# Nanobody mutations against an HTH arsR-type domain-containing protein

The target is an HTH arsR-type domain-containing protein: MKILHHPQVEDIELSSVLYALSDPIRLGIVTEAARSGEQPCSHFRAPVVKSTMSHHIRTLREAGVIRVRVQGTQHFLTLRAEDLEVRFPGLLQPLLQAAAQSEIHDS

The starting nanobody, numbered sequentially like the target, is: QVQLVESGGGLVRTGGSLRLSCAASGSTSSIYNFKWYRQAPGLQREWIATINDEGSTAYASSVEGRFTGSRENEETVYLYLNNLEPEDTAVYYCEVFDWERFRFYWGQGTQVTVSS

A model of the two together, with the target as the first chain:
């Protein structure tokens, strides 16, 4: 029943994407989402309260960075990686790499 | 820092089962989700499961119905691999994101080999 706003790919604006990624919590959500497939929104745990998390999710969604699919009472989150690559070729992967680093166990 | 140790891999025949374990140690207070990945020779790493801090699970479509994740506590998770097939042959890794350090960590992995 609830209809969530998602911009069409051609309507995604760079300034909105950069604003959405400018916050450490939102950047962390996106870096985690980039490393998995679609998951319930509740699986994106971060060190903030639920109301703040809901605001972060909405900011990412309305900027076109993520898609939220509603199924019953569950909300599922996916990174719109292909759409962002179509809209801004070569932007997303360097941003994700700069945002976080992986550490491989050294033994 | 966070250290992860995967274990439980081995050689099994088609149709067999294994239980993988992942144990985290070190500075684990800012870790919420465990993720399982696998990487077969010559392929990109594939996400296969997530287990959150409440024990809820999500799966990639390639393994849903056959693999089951569970969480024993804040530092230990399992992945039950059932009905294994040769294409499940891979090194299996667990991964966490540390919100305090803003970094991903994973271990050396555990080898799963499925023979015909």
């Amino acid at each position: 029943m609830k209809i969530l706003h998602h911009p069409q790919v051609e309507d995604i604006e760079l300034s909105s994407v950069l604003y959405a990624l400018s916050d450490p919590i939102r950047l962390g959500i996106v870096t985690e989402a980039a490393r998995s497939g679609e998951q319930p929104c509740s699986h994106f745990r971060a060190p903030v309260v639920k109301s703040t998390m809901s605001h972060h999710i909405r900011t990412l969604r309305e900027a076109g960075v993520i898609r939220v699919r509603v199924q019953g009472t569950q909300h599922f989150l996916t990174l719109r990686a292909e759409d962002l690559e179509v809209r801004f070729p070569g932007l997303l992967q360097p941003l994700l790499q700069a945002a976080a680093q992986s550490e491989i166990h050294d033994s | 820092q966070v250290q992860l140790v995967e274990s439980g891999g081995g050689l099994v025949r088609t149709g067999g089962s294994l239980r993988l374990s992942c144990a985290a140690s070190g500075s684990t207070s800012s870790i919420y989700n465990f993720k399982w990945y696998r990487q077969a020779p010559g392929l990109q790493r594939e996400w296969i499961a997530t287990i959150n801090d409440e024990g809820s699970t999500a799966y990639a479509s390639s393994v849903e119905g056959r693999f089951t994740g569970s969480r024993e506590n804040e530092e230990t998770v399992y992945l039950y691999l059932n009905n294994l097939e040769p294409e499940d042959t891979a090194v299996y890794y667990c991964e966490v994101f540390d919100w305090e350090r803003f970094r991903f960590y994973w271990g050396q992995g555990t080898q799963v080999t499925v023979s015909s």

All structures and outcomes here are computed predictions, untested by experiment.

## 1. Thr50 to Leu, Asp53 to Gly, Phe102 to Glu

Changing the binder's Thr50 to Leu, Asp53 to Gly and Phe102 to Glu is predicted to hurt binding badly. Originally, Thr50 hydrogen-bonds to target Gln39, Asp53 forms a salt bridge with target Arg45, and Phe102 lies against the target's helical Leu27, Gly28, Ala99 and Ala100.

The mutant cannot be placed reliably on the target. Losing the hydroxyl, losing the salt bridge or putting a charge on a nonpolar patch could each be responsible. We keep the starting design.

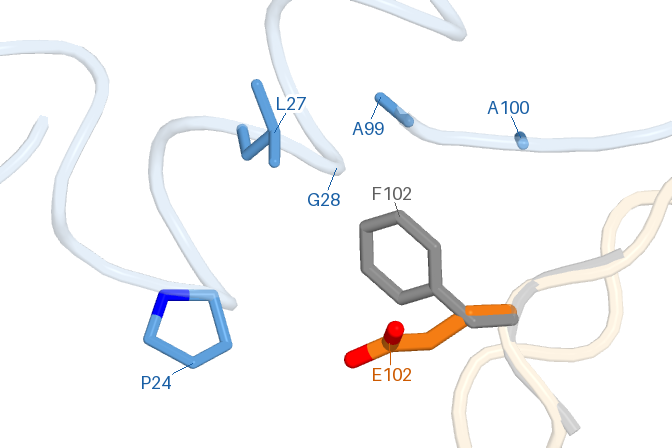
Phe102 to Glu, overlaid on the earlier pose near target Leu27, Gly28 and Ala99, with the old side chain gray, the new one orange and target residues blue. Here and below, any dashes link polar atoms that lie close in one sampled model; the text follows the consensus of the predictions, so the two can differ.

## 2. Asn33 to Thr

Once Asn33 to Thr is introduced in CDR1, the nanobody is predicted to bind more tightly. Asn33 hydrogen-bonds to target Glu32 and the backbone of target His43, whereas threonine only grazes the target's His43 and Arg45. Binder Ser56 also loses its hydrogen bond to that histidine.

These losses do not explain the gain, though a compact, branched side chain may fit the space better. This mutant becomes the best design so far.

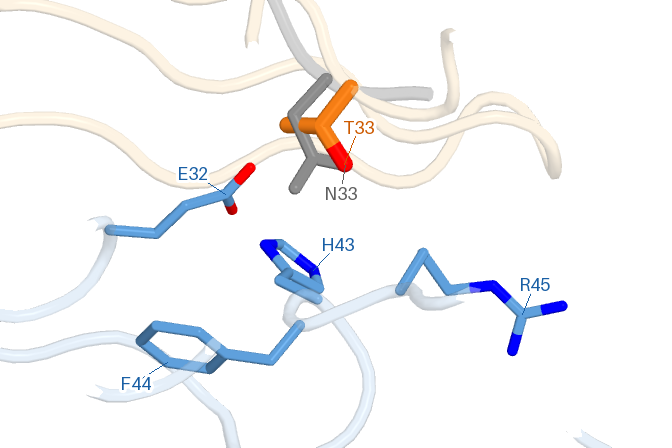
Asn33 to Thr, beside target Glu32, His43, Phe44 and Arg45.

## 3. Tyr32 to Ile, Asp53 to Glu, Glu95 to Gln

The binder next takes Tyr32 to Ile, Asp53 to Glu and Glu95 to Gln, and the predicted outcome is a steep decline. Tyr32 normally covers the target loop from Arg45 to Pro47, Asp53 pairs with target Arg45, and Glu95 pairs with target Arg35.

No dependable bound arrangement emerges. The mutations remove a ring, lengthen one acid and neutralize another, and their effects cannot be separated. None is kept.

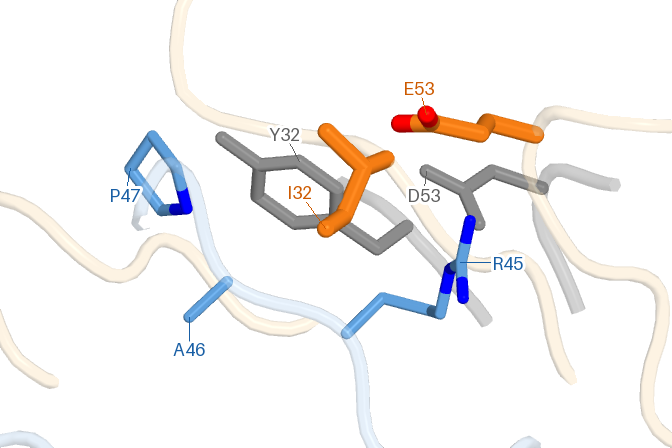
Tyr32 to Ile and Asp53 to Glu, with target Arg45, Ala46 and Pro47.

## 4. Ser56 to Thr

The Ser56 to Thr mutation in CDR2 hurts predicted binding. Both side chains rest against target His43. Farther away, binder Arg103 gains a salt bridge to target Glu103, and binder Phe104 gains backbone hydrogen bonds to the target's Gln101 and Glu103. Nothing in these contacts accounts for the decline, and Ser56 stays.

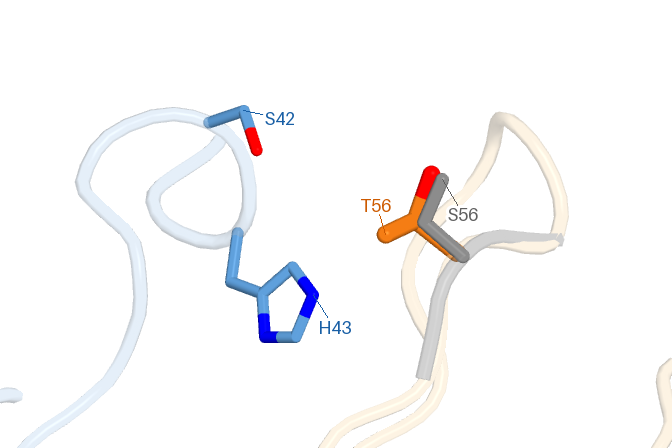
Ser56 to Thr, next to target Ser42 and His43.

## 5. Tyr32 to Arg, Glu95 to Asp, Arg103 to Lys

With Tyr32 to Arg, Glu95 to Asp and Arg103 to Lys, the nanobody is modelled as a weaker binder. Asp95 preserves the salt bridge to target Arg35, and Lys103 forms one with target Glu103, where the arginine had no lasting partner.

Arg32 still touches the target's Arg45 and Pro47, but leaves its Ala46 and brings like charges together. Binder Trp99 also loses its hydrogen bond to the backbone of target Arg45. Repulsion is a plausible cause, although this mutant does not isolate it. All three mutations are dropped.

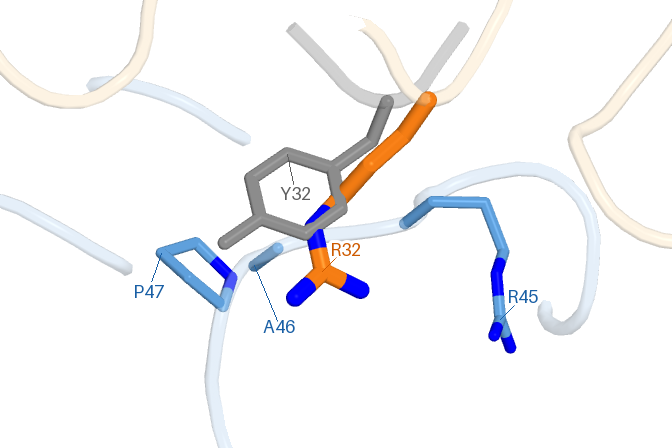
Tyr32 to Arg, against target Arg45, Ala46 and Pro47.

## 6. Thr50 to Ile, Phe97 to Tyr, Phe104 to Trp

Here the binder receives Thr50 to Ile, Phe97 to Tyr and Phe104 to Trp. The computed outcome is a decline in binding. Ile50 cannot keep threonine's hydrogen bond to target Gln39, and Tyr97 retains contact with target Gly28 but loses target Glu32.

Trp104 covers the same residues as phenylalanine and adds a hydrogen bond to target Thr31, yet binder Phe102 comes away from the target's Leu27 and Gly28. The larger rings may disturb how CDR3 sits, or the missing Thr50 hydroxyl may matter more. The best design so far is unchanged.

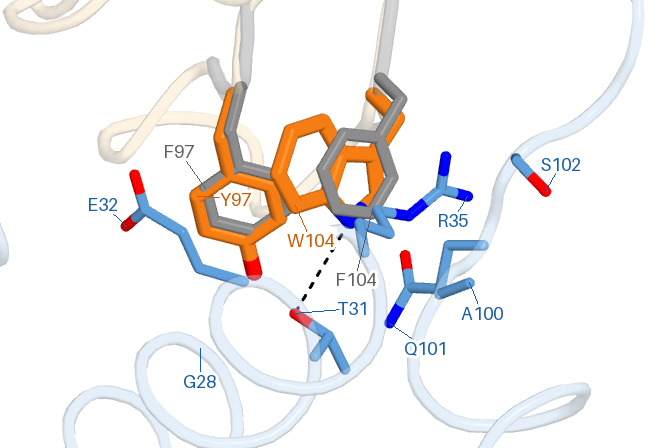
Phe104 to Trp and Phe97 to Tyr, among target Gly28, Thr31, Glu32, Arg35 and Ala100.

## 7. Phe102 to Leu

Changing Phe102 to Leu in CDR3 is predicted to hurt binding severely. The phenyl ring lies on target Leu27 and Gly28, and with leucine there is no convincing complex. Glycine leaves a shallow spot on a helix, which a flat ring probably covers better than a branched aliphatic group. Hydrophobicity alone seems insufficient, and Phe102 is retained.

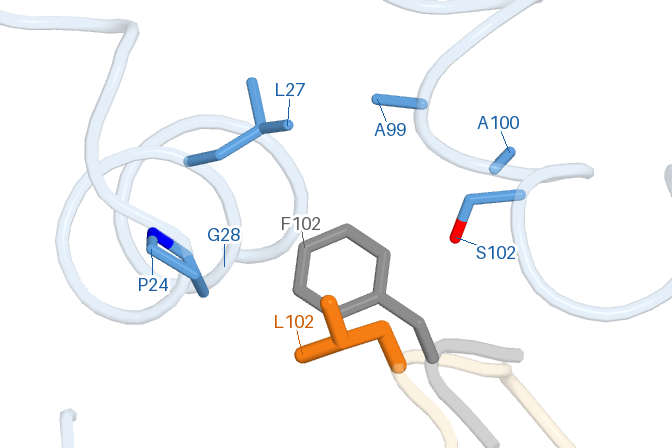
Phe102 to Leu, near target Pro24, Leu27, Gly28 and Ala99.

## 8. Asp53 to Gln

Once Asp53 to Gln is introduced in CDR2, the nanobody is expected to bind far more weakly. Aspartate sits against target Arg45 in a salt bridge, while the mutant has no well-defined placement. Glutamine is neutral and longer, so the lost charge is a likely cause, though length may contribute. We keep Asp53.

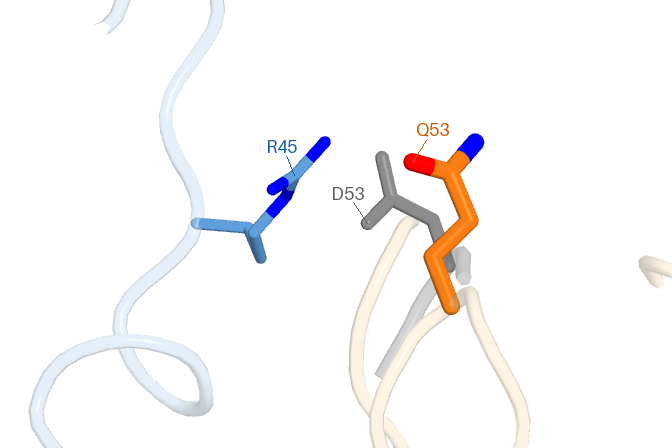
Asp53 to Gln, facing target Arg45.

## 9. Lys35 to Asn, Arg103 to Ser, Phe104 to Ser

This mutant combines Lys35 to Asn, Arg103 to Ser and Phe104 to Ser. The result is a large fall in predicted binding. Beforehand, binder Lys35 pairs with target Glu32, and binder Phe104 nestles among the target's Thr31, Glu32, Arg35 and Ala100. Binder Arg103 has no persistent contact.

The mutant's position is uncertain, but short polar side chains would presumably replace neither the salt bridge nor the ring. It is set aside.

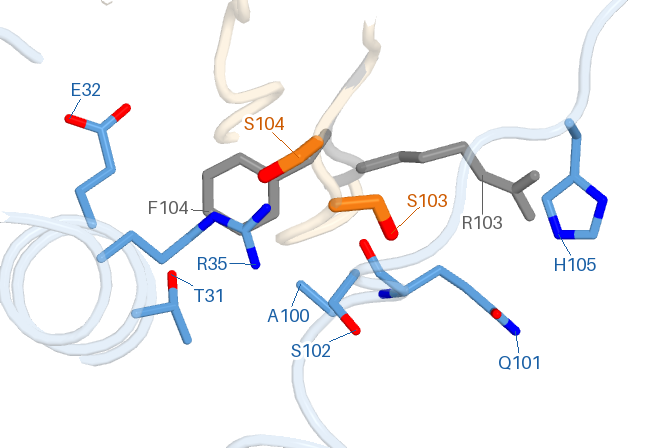
Phe104 to Ser and Arg103 to Ser, overlaid on the earlier pose near target Thr31, Glu32, Arg35 and Ala100.

## 10. Trp99 to Phe

The Trp99 to Phe mutation in CDR3 greatly weakens predicted binding. Both rings contact the target's Ile25, Gly28, Ala46 and Pro47, but only tryptophan has a ring NH to donate to the backbone of target Arg45.

New contacts elsewhere, including binder Gln3 against target His105 and binder Arg103 paired with target Glu103, do not compensate. The indole's hydrogen bond, perhaps along with its broader surface, appears important, and Trp99 stays.

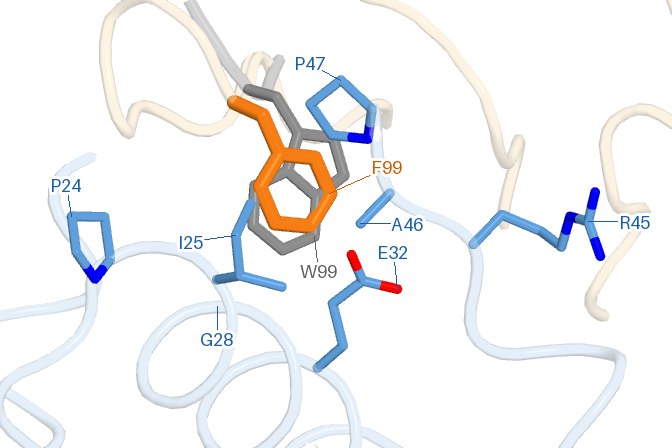
Trp99 to Phe, between target Ile25, Gly28, Arg45, Ala46 and Pro47.

## 11. Trp99 to Gly

With Trp99 to Gly, the nanobody is predicted to become a much weaker binder. No trustworthy complex is found. Removing the side chain takes away both the hydrogen bond to target Arg45 and the ring spanning the target's helix and loop, and glycine may also loosen CDR3. The mutation is discarded.

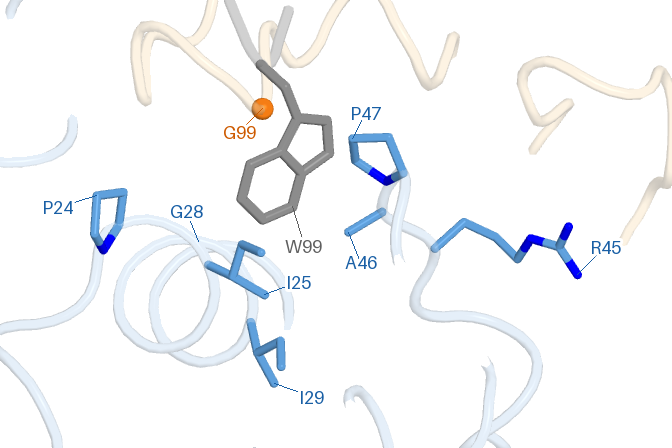
Trp99 to Gly, with target Ile25, Gly28, Ile29, Arg45 and Pro47.

## 12. Lys35 to His, Trp99 to Val, Arg103 to His

The binder now takes Lys35 to His, Trp99 to Val and Arg103 to His, and computed binding drops sharply. The mutant has no clear binding mode, so we can reason only from the old contacts.

Histidine, short and mostly neutral, is probably a poor substitute for lysine opposite target Glu32, and valine lacks tryptophan's reach and hydrogen-bond donor. Binder Arg103 has no stable contact to lose. Given the single mutants, losing Trp99 could be enough. Nothing is carried forward.

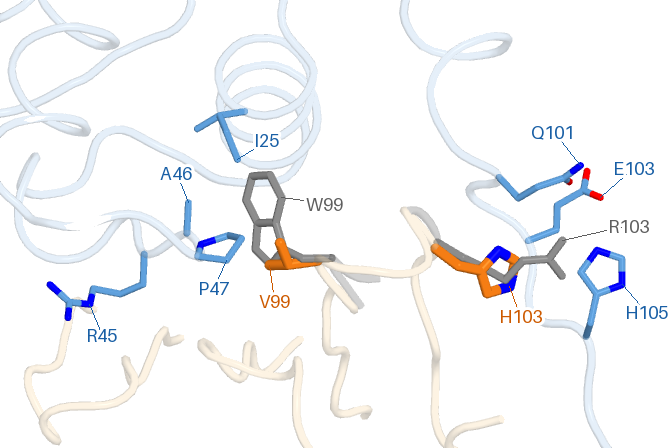
Trp99 to Val and Arg103 to His, overlaid on the earlier pose with target Ile25, Arg45, Pro47 and Glu103.

## 13. Phe104 to Asp

Changing Phe104 to Asp in CDR3 is predicted to damage binding heavily. The ring ordinarily lies across the target's Thr31, Glu32, Arg35 and Ala100, and without it the binder finds no reliable seat. Aspartate could in principle pair with target Arg35, but it offers little packing surface and would also sit near the acidic target Glu32. The site seems to favor a ring, and Phe104 remains.

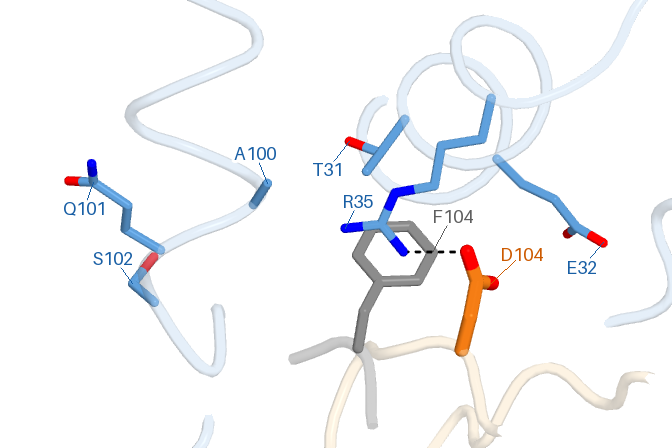
Phe104 to Asp, beside target Thr31, Glu32, Arg35 and Ala100.

## 14. Thr57 to Val, Glu100 to Ala, Arg101 to Glu

Once Thr57 to Val, Glu100 to Ala and Arg101 to Glu are introduced, the nanobody is predicted to bind more tightly. In CDR2, Thr57 has a backbone hydrogen bond to target His43, whereas Val57 only brushes it. Binder Ser56 trades its packing against that histidine for a backbone hydrogen bond, binder Thr50 now leans on it, and binder Thr33 settles against target Arg45.

Binder positions 100 and 101 make no sustained contact before or after, but could influence CDR3's shape or charge. The gain may come from reseating around target His43, though no single mutation can be credited. All three join Thr33 in the best design so far.

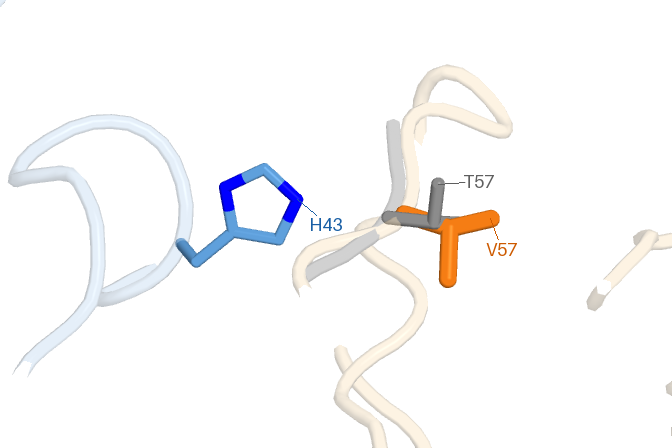
Thr57 to Val, next to target His43.

## 15. Ser56 to Met, Phe102 to Val, Tyr105 to Leu

This mutant carries Ser56 to Met, Phe102 to Val and Tyr105 to Leu. The predicted outcome is a severe decline. In the best design so far, Ser56 has its backbone hydrogen bond to target His43, Phe102 covers the target's Pro24, Leu27, Gly28 and Ala99, and binder Tyr105 has no regular partner.

No credible complex results. Losing the Phe102 ring is the natural suspect, since leucine alone was so costly there, but the other mutations may contribute. None is adopted.

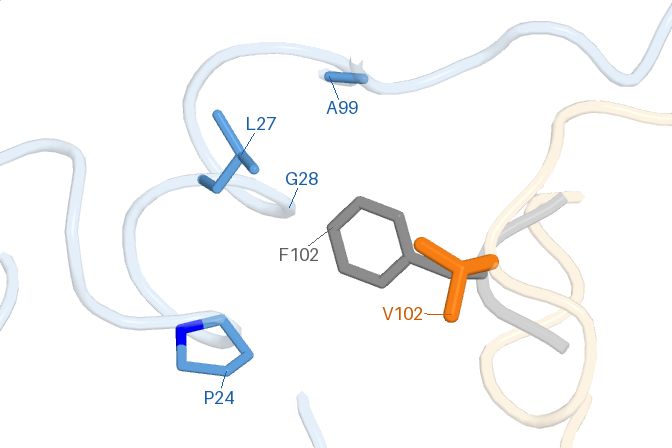
Phe102 to Val, overlaid on the earlier pose at target Pro24, Leu27, Gly28 and Ala99.

## 16. Phe34 to Arg, Val57 to Thr, Trp99 to Tyr

Together, Phe34 to Arg, Val57 to Thr and Trp99 to Tyr hurt predicted binding greatly. Tyr99 keeps tryptophan's packing partners and hydrogen-bonds to target Glu32 and the backbone of target Ile29, but lacks the bond to the backbone of target Arg45. Thr57, like valine, hardly reaches target His43, and binder Ala58 loses its hold on that residue.

Binder position 34 has no consistent target contact either way, although arginine there could disturb the nanobody's core. The cause cannot be isolated, and the mutant is not kept.

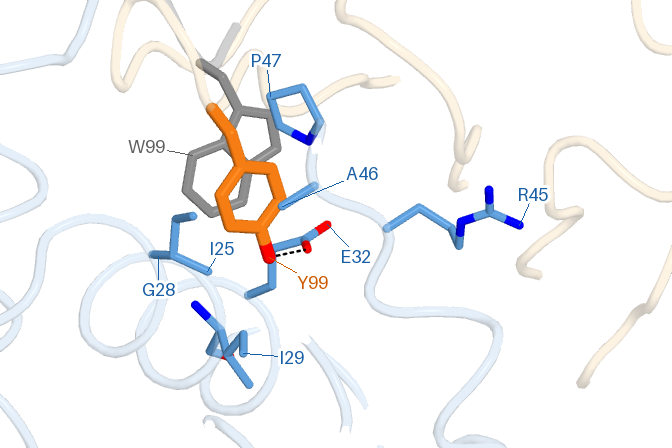
Trp99 to Tyr, among target Ile25, Ile29, Glu32, Arg45 and Pro47.

## The final design and what the target favors

The best design overall carries Asn33 to Thr, Thr57 to Val, Glu100 to Ala and Arg101 to Glu. It is predicted to bind far better than the start, with a confidently modelled interface.

Its sequence is: QVQLVESGGGLVRTGGSLRLSCAASGSTSSIYTFKWYRQAPGLQREWIATINDEGSVAYASSVEGRFTGSRENEETVYLYLNNLEPEDTAVYYCEVFDWAEFRFYWGQGTQVTVSS

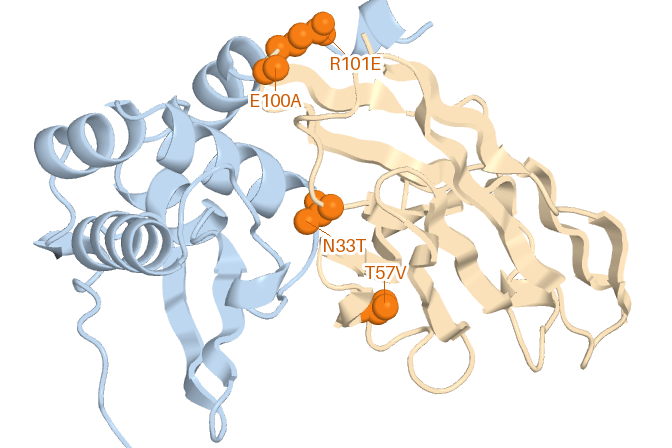
The whole final complex, with the target pale blue, the binder pale orange and side chains that differ from the start as orange spheres.

The predictions favor an aromatic CDR3 against the target's helices. Binder Trp99 spans helix and loop while bonding to the backbone of target Arg45, Phe102 covers the patch around target Gly28, and Phe104 lies by target Thr31 and Arg35. Single mutants support all three, while the case for neighboring binder Phe97 rests mainly on its contacts.

Around these rings, the predictions favor complementary charges: binder Asp53 and Glu54 for target Arg45, binder Glu95 for target Arg35, and binder Lys35 for target Glu32. Of these, only Asp53 is tested alone. The binder's Tyr32, Thr50 and framework Tyr37 and Trp47 extend the contact surface. Near target His43, small side chains are favored, with threonine at binder position 33 and serine at 56.

The predictions argue against shrinking the CDR3 rings, replacing them with charged groups or neutralizing Asp53, and more tentatively against a positive charge beside target Arg45. Extra hydrogen bonds alone are a poor guide, since several mutants gain them and are still predicted to bind worse. The favored mutations leave the aromatic contacts and salt bridges intact and adjust the residues beside them.